# Nanobody substitutions at the surface of SdhE

The nanobody covered a largely helical surface of the bacterial FAD assembly factor SdhE, where hydrophobic side chains lie among charged and polar groups and short loops. All structures were predicted, and every statement about binding rests on a computed assessment of their interfaces, not on measurement.

Target sequence: MTTEAELNRLKWQCRRGMLELDLFLQNFLEGSYNKLPQKDQGLFAELLSNTDQDLYAWLTGQEEPSNEAFKRMVKLIRQQPKTIF

Starting nanobody: EVQLVESGGGLVQPGGSLRLSCTTSTSLSDILLGGWYRQAPGKQRELVASILNDGRTNYADSMKGRFTISRDNARNTVFLEMNNLTTEDTAVYYCNALLYTRSGEWQAYWGQGTQVTVSS

The two are predicted to dock like this:
Amino acid sequence: MTTEAELNRLKWQCRRGMLELDLFLQNFLEGSYNKLPQKDQGLFAELLSNTDQDLYAWLTGQEEPSNEAFKRMVKLIRQQPKTIF
Amino acid sequence: EVQLVESGGGLVQPGGSLRLSCTTSTSLSDILLGGWYRQAPGKQRELVASILNDGRTNYADSMKGRFTISRDNARNTVFLEMNNLTTEDTAVYYCNALLYTRSGEWQAYWGQGTQVTVSS
């Protein structure tokens, strides 16, 4: 149950100022977020509260989050198809 | 495995220029994004510039106008031209590349870095 206001907040939160993060997060929000179960939509929103350093390390495959739910969400974002770019 | 090799670092006087090169072991046409980051002692690694496979570029605000990123696909090389250098630009400069692996995941690869020292 994502309102227009919440979606606009998420769009803002996905803009991190690093091309890697912006590409991963904005493409995921535009192409995959609406298809997620409501529980996973909430998890994506929670993921965005992490620091840019953590997100970068996770989304580029340098580290894994210790939180198992974040680990699963990060994997979904990293597996976005090549064609989406 | 993908390897990135930086070159072109060194000692330069304030106001001087350097051109950094990053040569990849794979075709640049397979690389979505190439970029340069830097890390000064005691500081976090920070973005300098990045370039997409379609030529779009992004620069950190503090480097805008002084630094130029470019790519030469025929030579599998990403360049960083640095002009009007100051002592604040002293750092190890790293190139990176973002590729889609055979396992179906996006992955960043990093070079080992090249030292740039701006000193009189």

Residues are numbered sequentially along each chain, without an antibody numbering scheme. Substitutions were always in the binder, and each design was built on and compared with the baseline, the best design up to that point.

## The CDR3 edge and neighboring loops

The first design changed Glu105 to Asp in CDR3, where the glutamate packed against the target's Arg78 and Gln79 and formed a salt bridge with Arg78. The variant was predicted to bind less strongly than the baseline. It could not be docked reliably. Aspartate keeps the charge but may have lacked the reach.

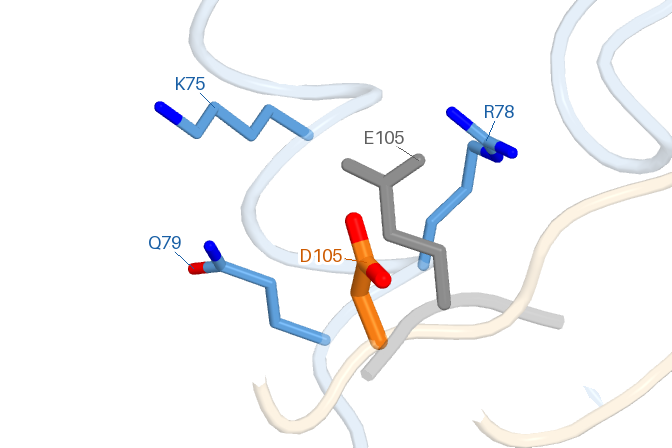
Glu105 to Asp near Arg78 and Gln79, with the old side chain gray, the new one orange and target residues blue. Dashes in these pictures mark polar contacts in a single prediction; the text counts only contacts that most of the models share.

Next, Glu105 to Gly was paired with Leu52 to Ile, at a CDR2 position resting on the target's Leu19. The computed verdict was destabilizing. Ile52 also reached the target's Leu23, but Gly105 only grazed Arg78 and Gln79, and the binder's Tyr37 traded its hydrogen bond to Glu20 for one to Tyr56. The lost salt bridge may have contributed.

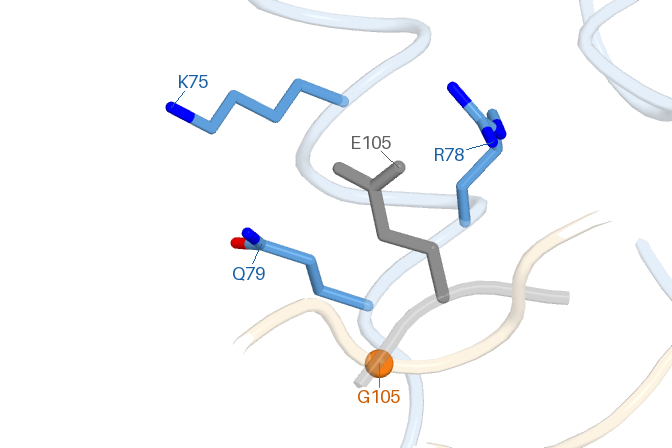
Glu105 to Gly near the target's Arg78 and Gln79.

Leu33 to Asn replaced a CDR1 side chain lying against the target's Leu19 and Glu20. It came with Ala108 to Leu, where the alanine packed on the target's Thr60 and hydrogen-bonded through its backbone to Thr60 and Gln62. Together they appeared to disfavor predicted binding strongly. No dependable complex emerged, and either added polarity at 33 or added bulk at 108 could have been responsible.

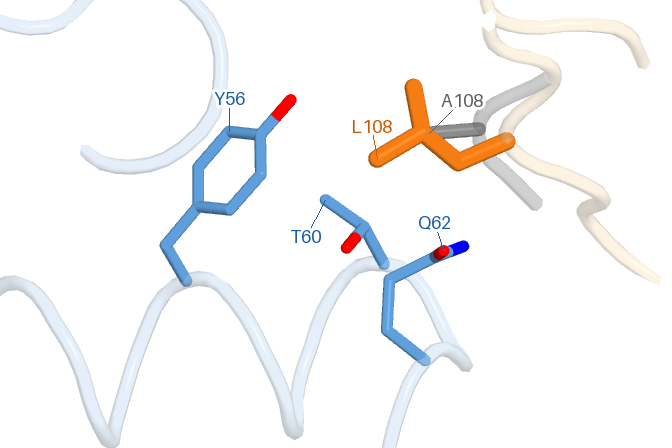
Ala108 to Leu, overlaid on the earlier pose, near Tyr56, Thr60 and Gln62.

Another design combined Leu32 to Val, Gly104 to Glu, Glu105 to Leu and Gln107 to Tyr. Leu32 had touched the target's Phe85, Gly104 had skimmed Arg78 and Gln79, and Glu105 had paired with Arg78. Gln107 had lain on Gly61 and hydrogen-bonded to Arg78 and the Thr60 backbone. Predicted binding was greatly reduced. The placement was too uncertain to suggest a cause.

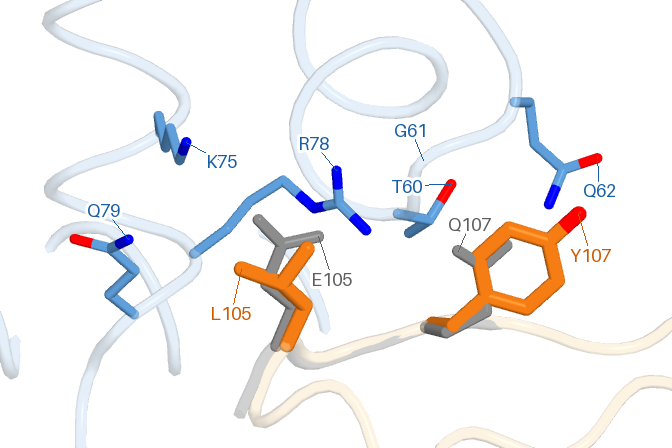
Gln107 to Tyr and Glu105 to Leu near Thr60, Gly61, Arg78 and Gln79.

## Contacts around Tyr56, Phe24 and Phe85

Asn96 to Val altered a CDR3 residue hydrogen-bonded to the target's Tyr56. The modelled interface became much weaker, and its geometry was unresolved. Valine has no polar side-chain group, so the result suggested that Tyr56 needed a hydrogen-bonding partner here.

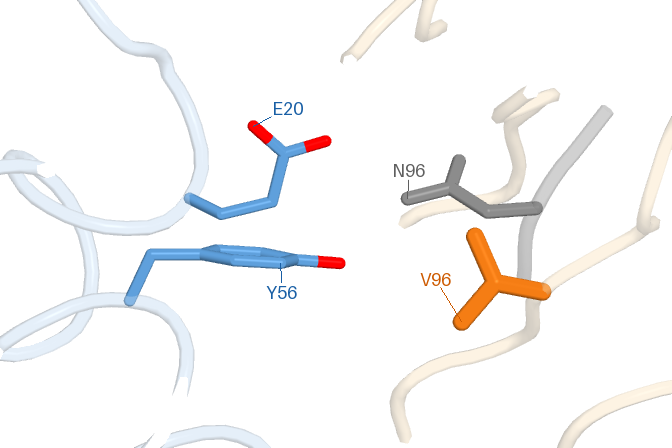
Asn96 to Val near the target's Glu20 and Tyr56.

Leu32 to Phe and Leu52 to Asp changed the leucines touching the target's Phe85 and Leu19, respectively. This variant was expected to bind far less strongly than the baseline, and it found no credible docking position. A larger ring may have crowded the site, or a carboxylate may have been poorly suited to the nonpolar Leu19.

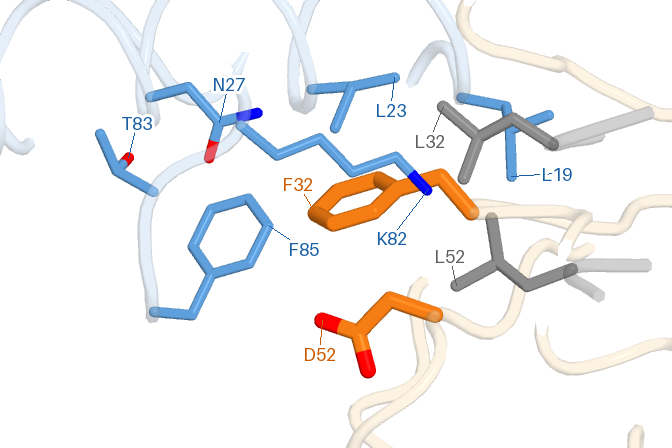
Leu32 to Phe and Leu52 to Asp near Leu19, Leu23 and Phe85.

Trp106 to Leu replaced a CDR3 residue that packed against the target's Phe24, Lys82 and Phe85 and hydrogen-bonded to Arg78 and the Gln80 backbone. The substitution was computed to be strongly destabilizing, leaving no trustworthy pose. Leucine is hydrophobic, but probably could not replace the broad indole ring or its hydrogen-bond donor.

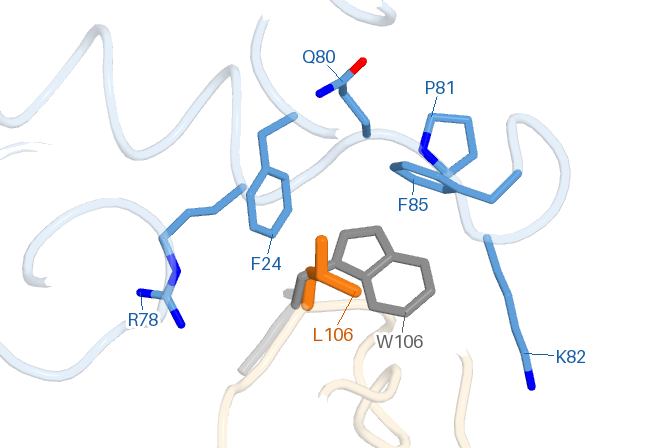
Trp106 to Leu, overlaid on the earlier pose, near Phe24, Gln80, Lys82 and Phe85.

Ala108 to Tyr enlarged the residue whose backbone bonded to the target's Thr60 and Gln62. Taken on its own, it appeared to disfavor predicted binding. The binder's position was uncertain, but such a close backbone approach plausibly left little room for a ring.

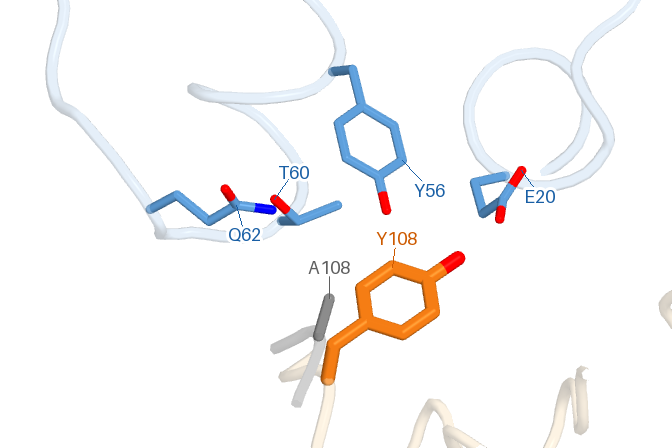
Ala108 to Tyr near the target's Tyr56, Thr60 and Gln62.

Leu33 to Tyr, Glu105 to Trp, Trp106 to Gln and Ala108 to Ser were then combined. The original residues contacted the target at Leu19 and Glu20, Arg78 and Gln79, Phe24 and Phe85, and Thr60, respectively. Modelled binding fell sharply, with no reliable complex. Losing Trp106 was a plausible cause, although it was not isolated here.

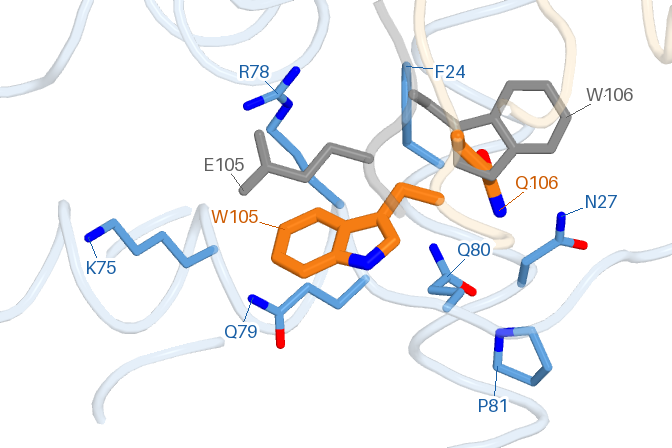
Trp106 to Gln and Glu105 to Trp near Phe24, Arg78 and Gln79.

## The Leu19 patch and the Arg78 to Lys82 segment

With the starting nanobody still the baseline, Asn58 to Glu was paired with Gln107 to Tyr. Asn58 in CDR2 had rested on the target's Leu19, while Gln107 had contacted Thr60, Gly61 and Arg78. The predicted interface became stronger, and this design became the baseline.

Glu58 packed on the target's Met18 and Leu19 and hydrogen-bonded to the Leu19 backbone, despite approaching the like charge of Glu20. Tyr107 stayed on Gly61 without the glutamine's hydrogen bonds. Broader packing may have outweighed these costs, but neither substitution could be credited alone.

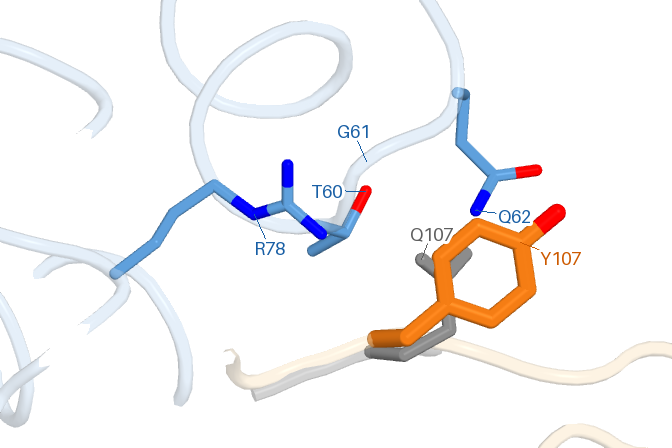
Gln107 to Tyr near the target's Thr60, Gly61 and Arg78.

Gly104 to Glu and Glu105 to Leu changed the glycine skimming the target's Arg78 and Gln79 and the glutamate paired with Arg78. In the prediction, this variant seemed to bind far less strongly than the new baseline. Leu105 packed on both target residues, while Glu104 remained peripheral. The relocated charge apparently did not replace the salt bridge in this setting.

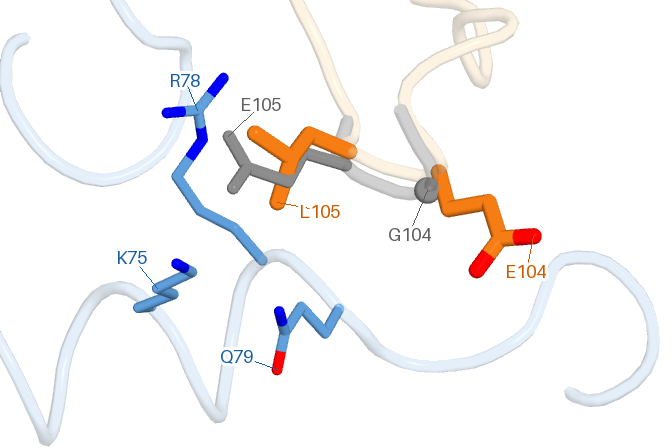
Glu105 to Leu and Gly104 to Glu near Arg78 and Gln79.

The same positions next received Gly104 to Trp and Glu105 to Gln. The computed verdict was destabilizing. Trp104 made little contact despite its size, and Gln105 lay against the target's Arg78 with no charge to pair with it, which may have accounted for the decline.

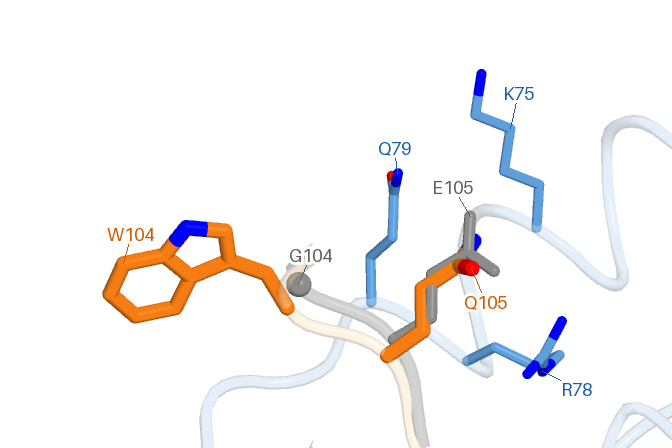
Glu105 to Gln and Gly104 to Trp near Arg78 and Gln79.

Tyr100 to Leu removed a CDR3 ring that lay against the target's Pro81 and Lys82. By itself, it appeared strongly unfavorable for predicted binding, and docking was inconclusive. In this version of the loop, the flat ring may have supplied packing that leucine could not.

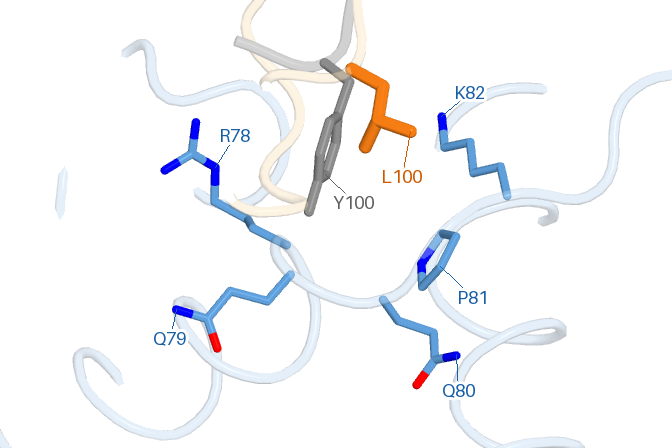
Tyr100 to Leu near the target's Pro81 and Lys82.

A further design combined Gly34 to Asn, Tyr100 to Leu, Arg102 to Pro and Glu105 to Leu. Gly34 and Arg102 had no consistent target contact, whereas Tyr100 touched Pro81 and Lys82 and Glu105 paired with Arg78. Predicted binding was enhanced, and all four substitutions entered the baseline.

Leu100 packed on the target's Lys82 and Leu105 on Arg78 and Gln79, while Asn34 and Pro102 made no steady contact. The binder's Glu58 also came near the target's acidic Asp22. These contacts did not explain the gain, since both leucines had appeared in poorer designs. Proline restricts the backbone, so it, or Asn34, may have altered how the loops were presented.

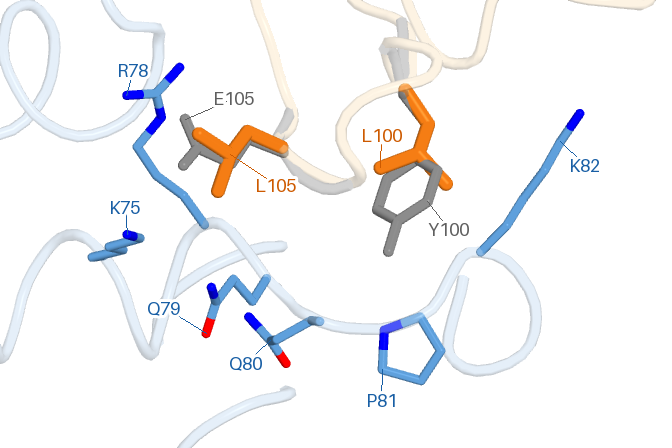
Glu105 to Leu and Tyr100 to Leu near Arg78, Gln79 and Lys82.

## The Phe24 patch and its flanks

Arg56 to Trp, Leu105 to Glu and Trp106 to Tyr were introduced together. The binder's Arg56 had only brushed the target's Leu19, Leu105 had lain on Arg78 and Gln79, and Trp106 had held its contacts around Phe24 and Phe85. The modelled interface became much weaker and could not be placed with confidence. Tyrosine may have been an inadequate stand-in for tryptophan, though the other substitutions could have contributed.

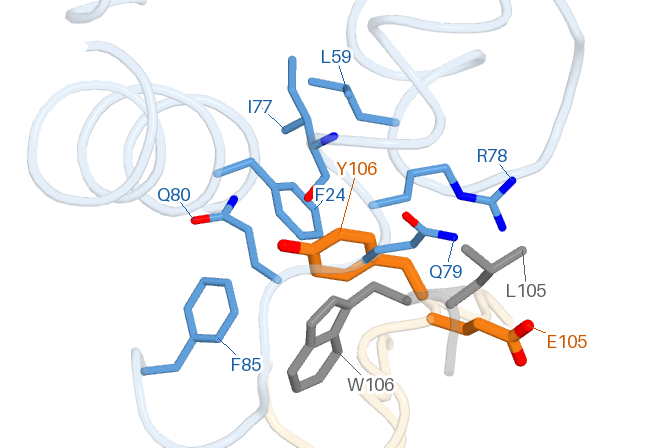
Trp106 to Tyr and Leu105 to Glu, overlaid on the earlier pose, near Phe24, Arg78 and Phe85.

Leu98 to Ile and Leu100 to Ile changed CDR3 residues touching the target's Phe24 and Lys82, respectively. The variant was predicted to bind far less strongly than the baseline, with no settled pose. Isoleucine branches closer to the backbone than leucine, which may have disturbed packing or loop shape.

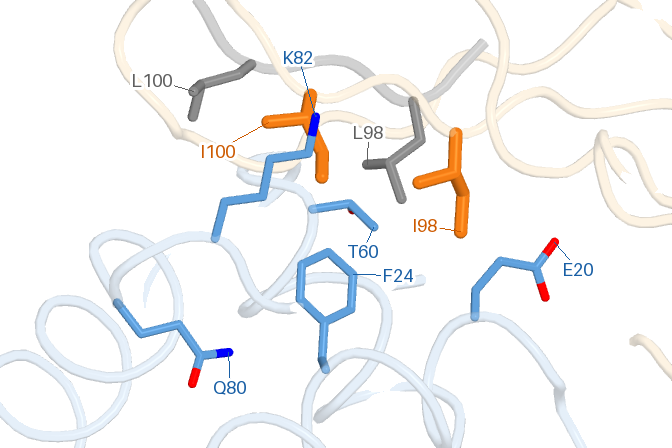
Leu98 to Ile and Leu100 to Ile near Phe24, Thr60 and Lys82.

Leu33 to Val shortened the side chain against the target's Leu19 and Glu20. It was computed to be stabilizing and was carried forward. Val33 kept both contacts, while the binder's Leu32 gained packing on Leu23 and Leu98 on Glu20. The binder's Glu58 moved away from Asp22, though its hydrogen bond to Leu19 was lost, as was that of Tyr37 to Glu20. The smaller side chain may have let its neighbors settle closer.

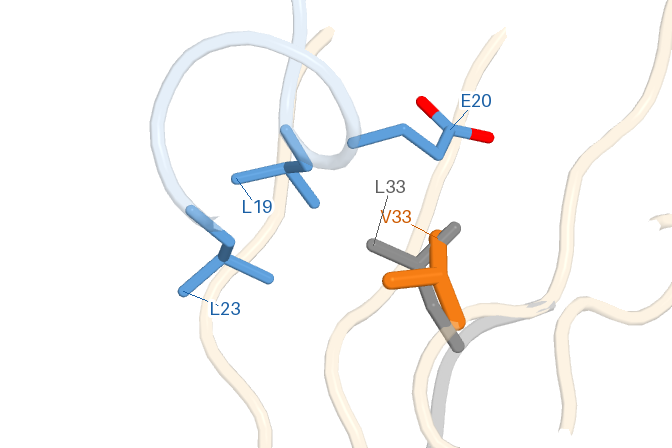
Leu33 to Val near the target's Leu19, Glu20 and Leu23.

Leu52 to Tyr, Gly104 to Tyr, Trp106 to Ser and Tyr107 to Gly followed. Leu52 had lightly touched the target's Leu19 and Leu23, and Gly104 its Arg78 and Gln79. Trp106 had packed around Phe24, and Tyr107 on Gly61. As a group, they appeared to disfavor predicted binding strongly, and no dependable arrangement resulted. Removing adjacent aromatic rings probably stripped away much of the CDR3 packing.

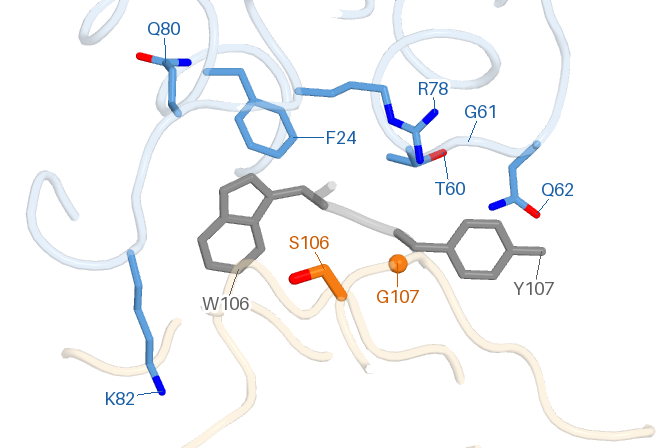
Trp106 to Ser and Tyr107 to Gly, overlaid on the earlier pose, near Phe24, Gly61 and Lys82.

Glu58 to Lys was combined with Leu99 to Gly and Gly104 to Glu. Glu58 had packed on the target's Gly17 and Leu19, Leu99 had no consistent contact, and Gly104 had skimmed Arg78 and Gln79. Predicted binding was enhanced, and all three were retained.

Lys58 kept the same partners, and neither Gly99 nor Glu104 added contacts. The binder's Val33 lost its packing on Leu19, and Tyr37 its packing on Tyr56. The contacts thus left the gain unexplained, although lysine might suit the region near the acidic Glu20 and Asp22.

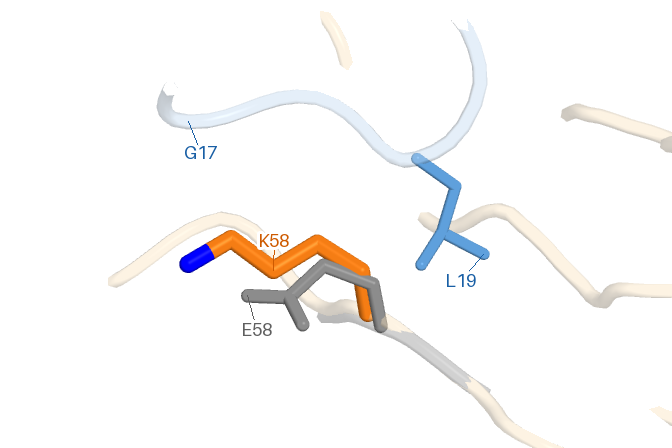
Glu58 to Lys near the target's Gly17 and Leu19.

## The complete interface

This last design was the best overall. It had a confidently modelled interface and was predicted to bind far better than the start, carrying Val33, Asn34, Lys58, Gly99, Leu100, Pro102, Glu104, Leu105 and Tyr107.

Final nanobody: EVQLVESGGGLVQPGGSLRLSCTTSTSLSDILVNGWYRQAPGKQRELVASILNDGRTKYADSMKGRFTISRDNARNTVFLEMNNLTTEDTAVYYCNALGLTPSELWYAYWGQGTQVTVSS

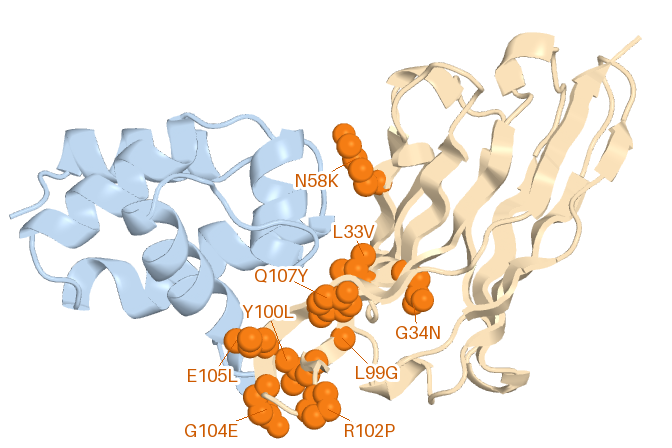
The final complex, with the target pale blue, the binder pale orange and side chains that differ from the start as orange spheres.

The predictions favored a binder built around Trp106, packed against the target's Phe24, Lys82 and Phe85 and hydrogen-bonded to Arg78 and Gln80. Every design that replaced it fared much worse. They also favored polar Asn96 opposite the target's Tyr56, and small Ala108 where the backbone met Thr60 and Gln62.

Around these, the preferred models placed aliphatic side chains on the target: Leu32 and Leu52 on Leu23, compact Val33 on Glu20, and Leu98 on Phe24. Lys58 lay on Leu19 and Tyr107 on Gly61. The binder's Asp30 paired with Lys82 and its Gln44 hydrogen-bonded to Gln53, though neither was varied.

Positions 100 and 105 depended on context, with leucines favored only once Asn34 and Pro102 were also present. The predictions argued against replacing Trp106, removing the polar group at 96, adding bulk at 108, or placing isoleucine at both 98 and 100.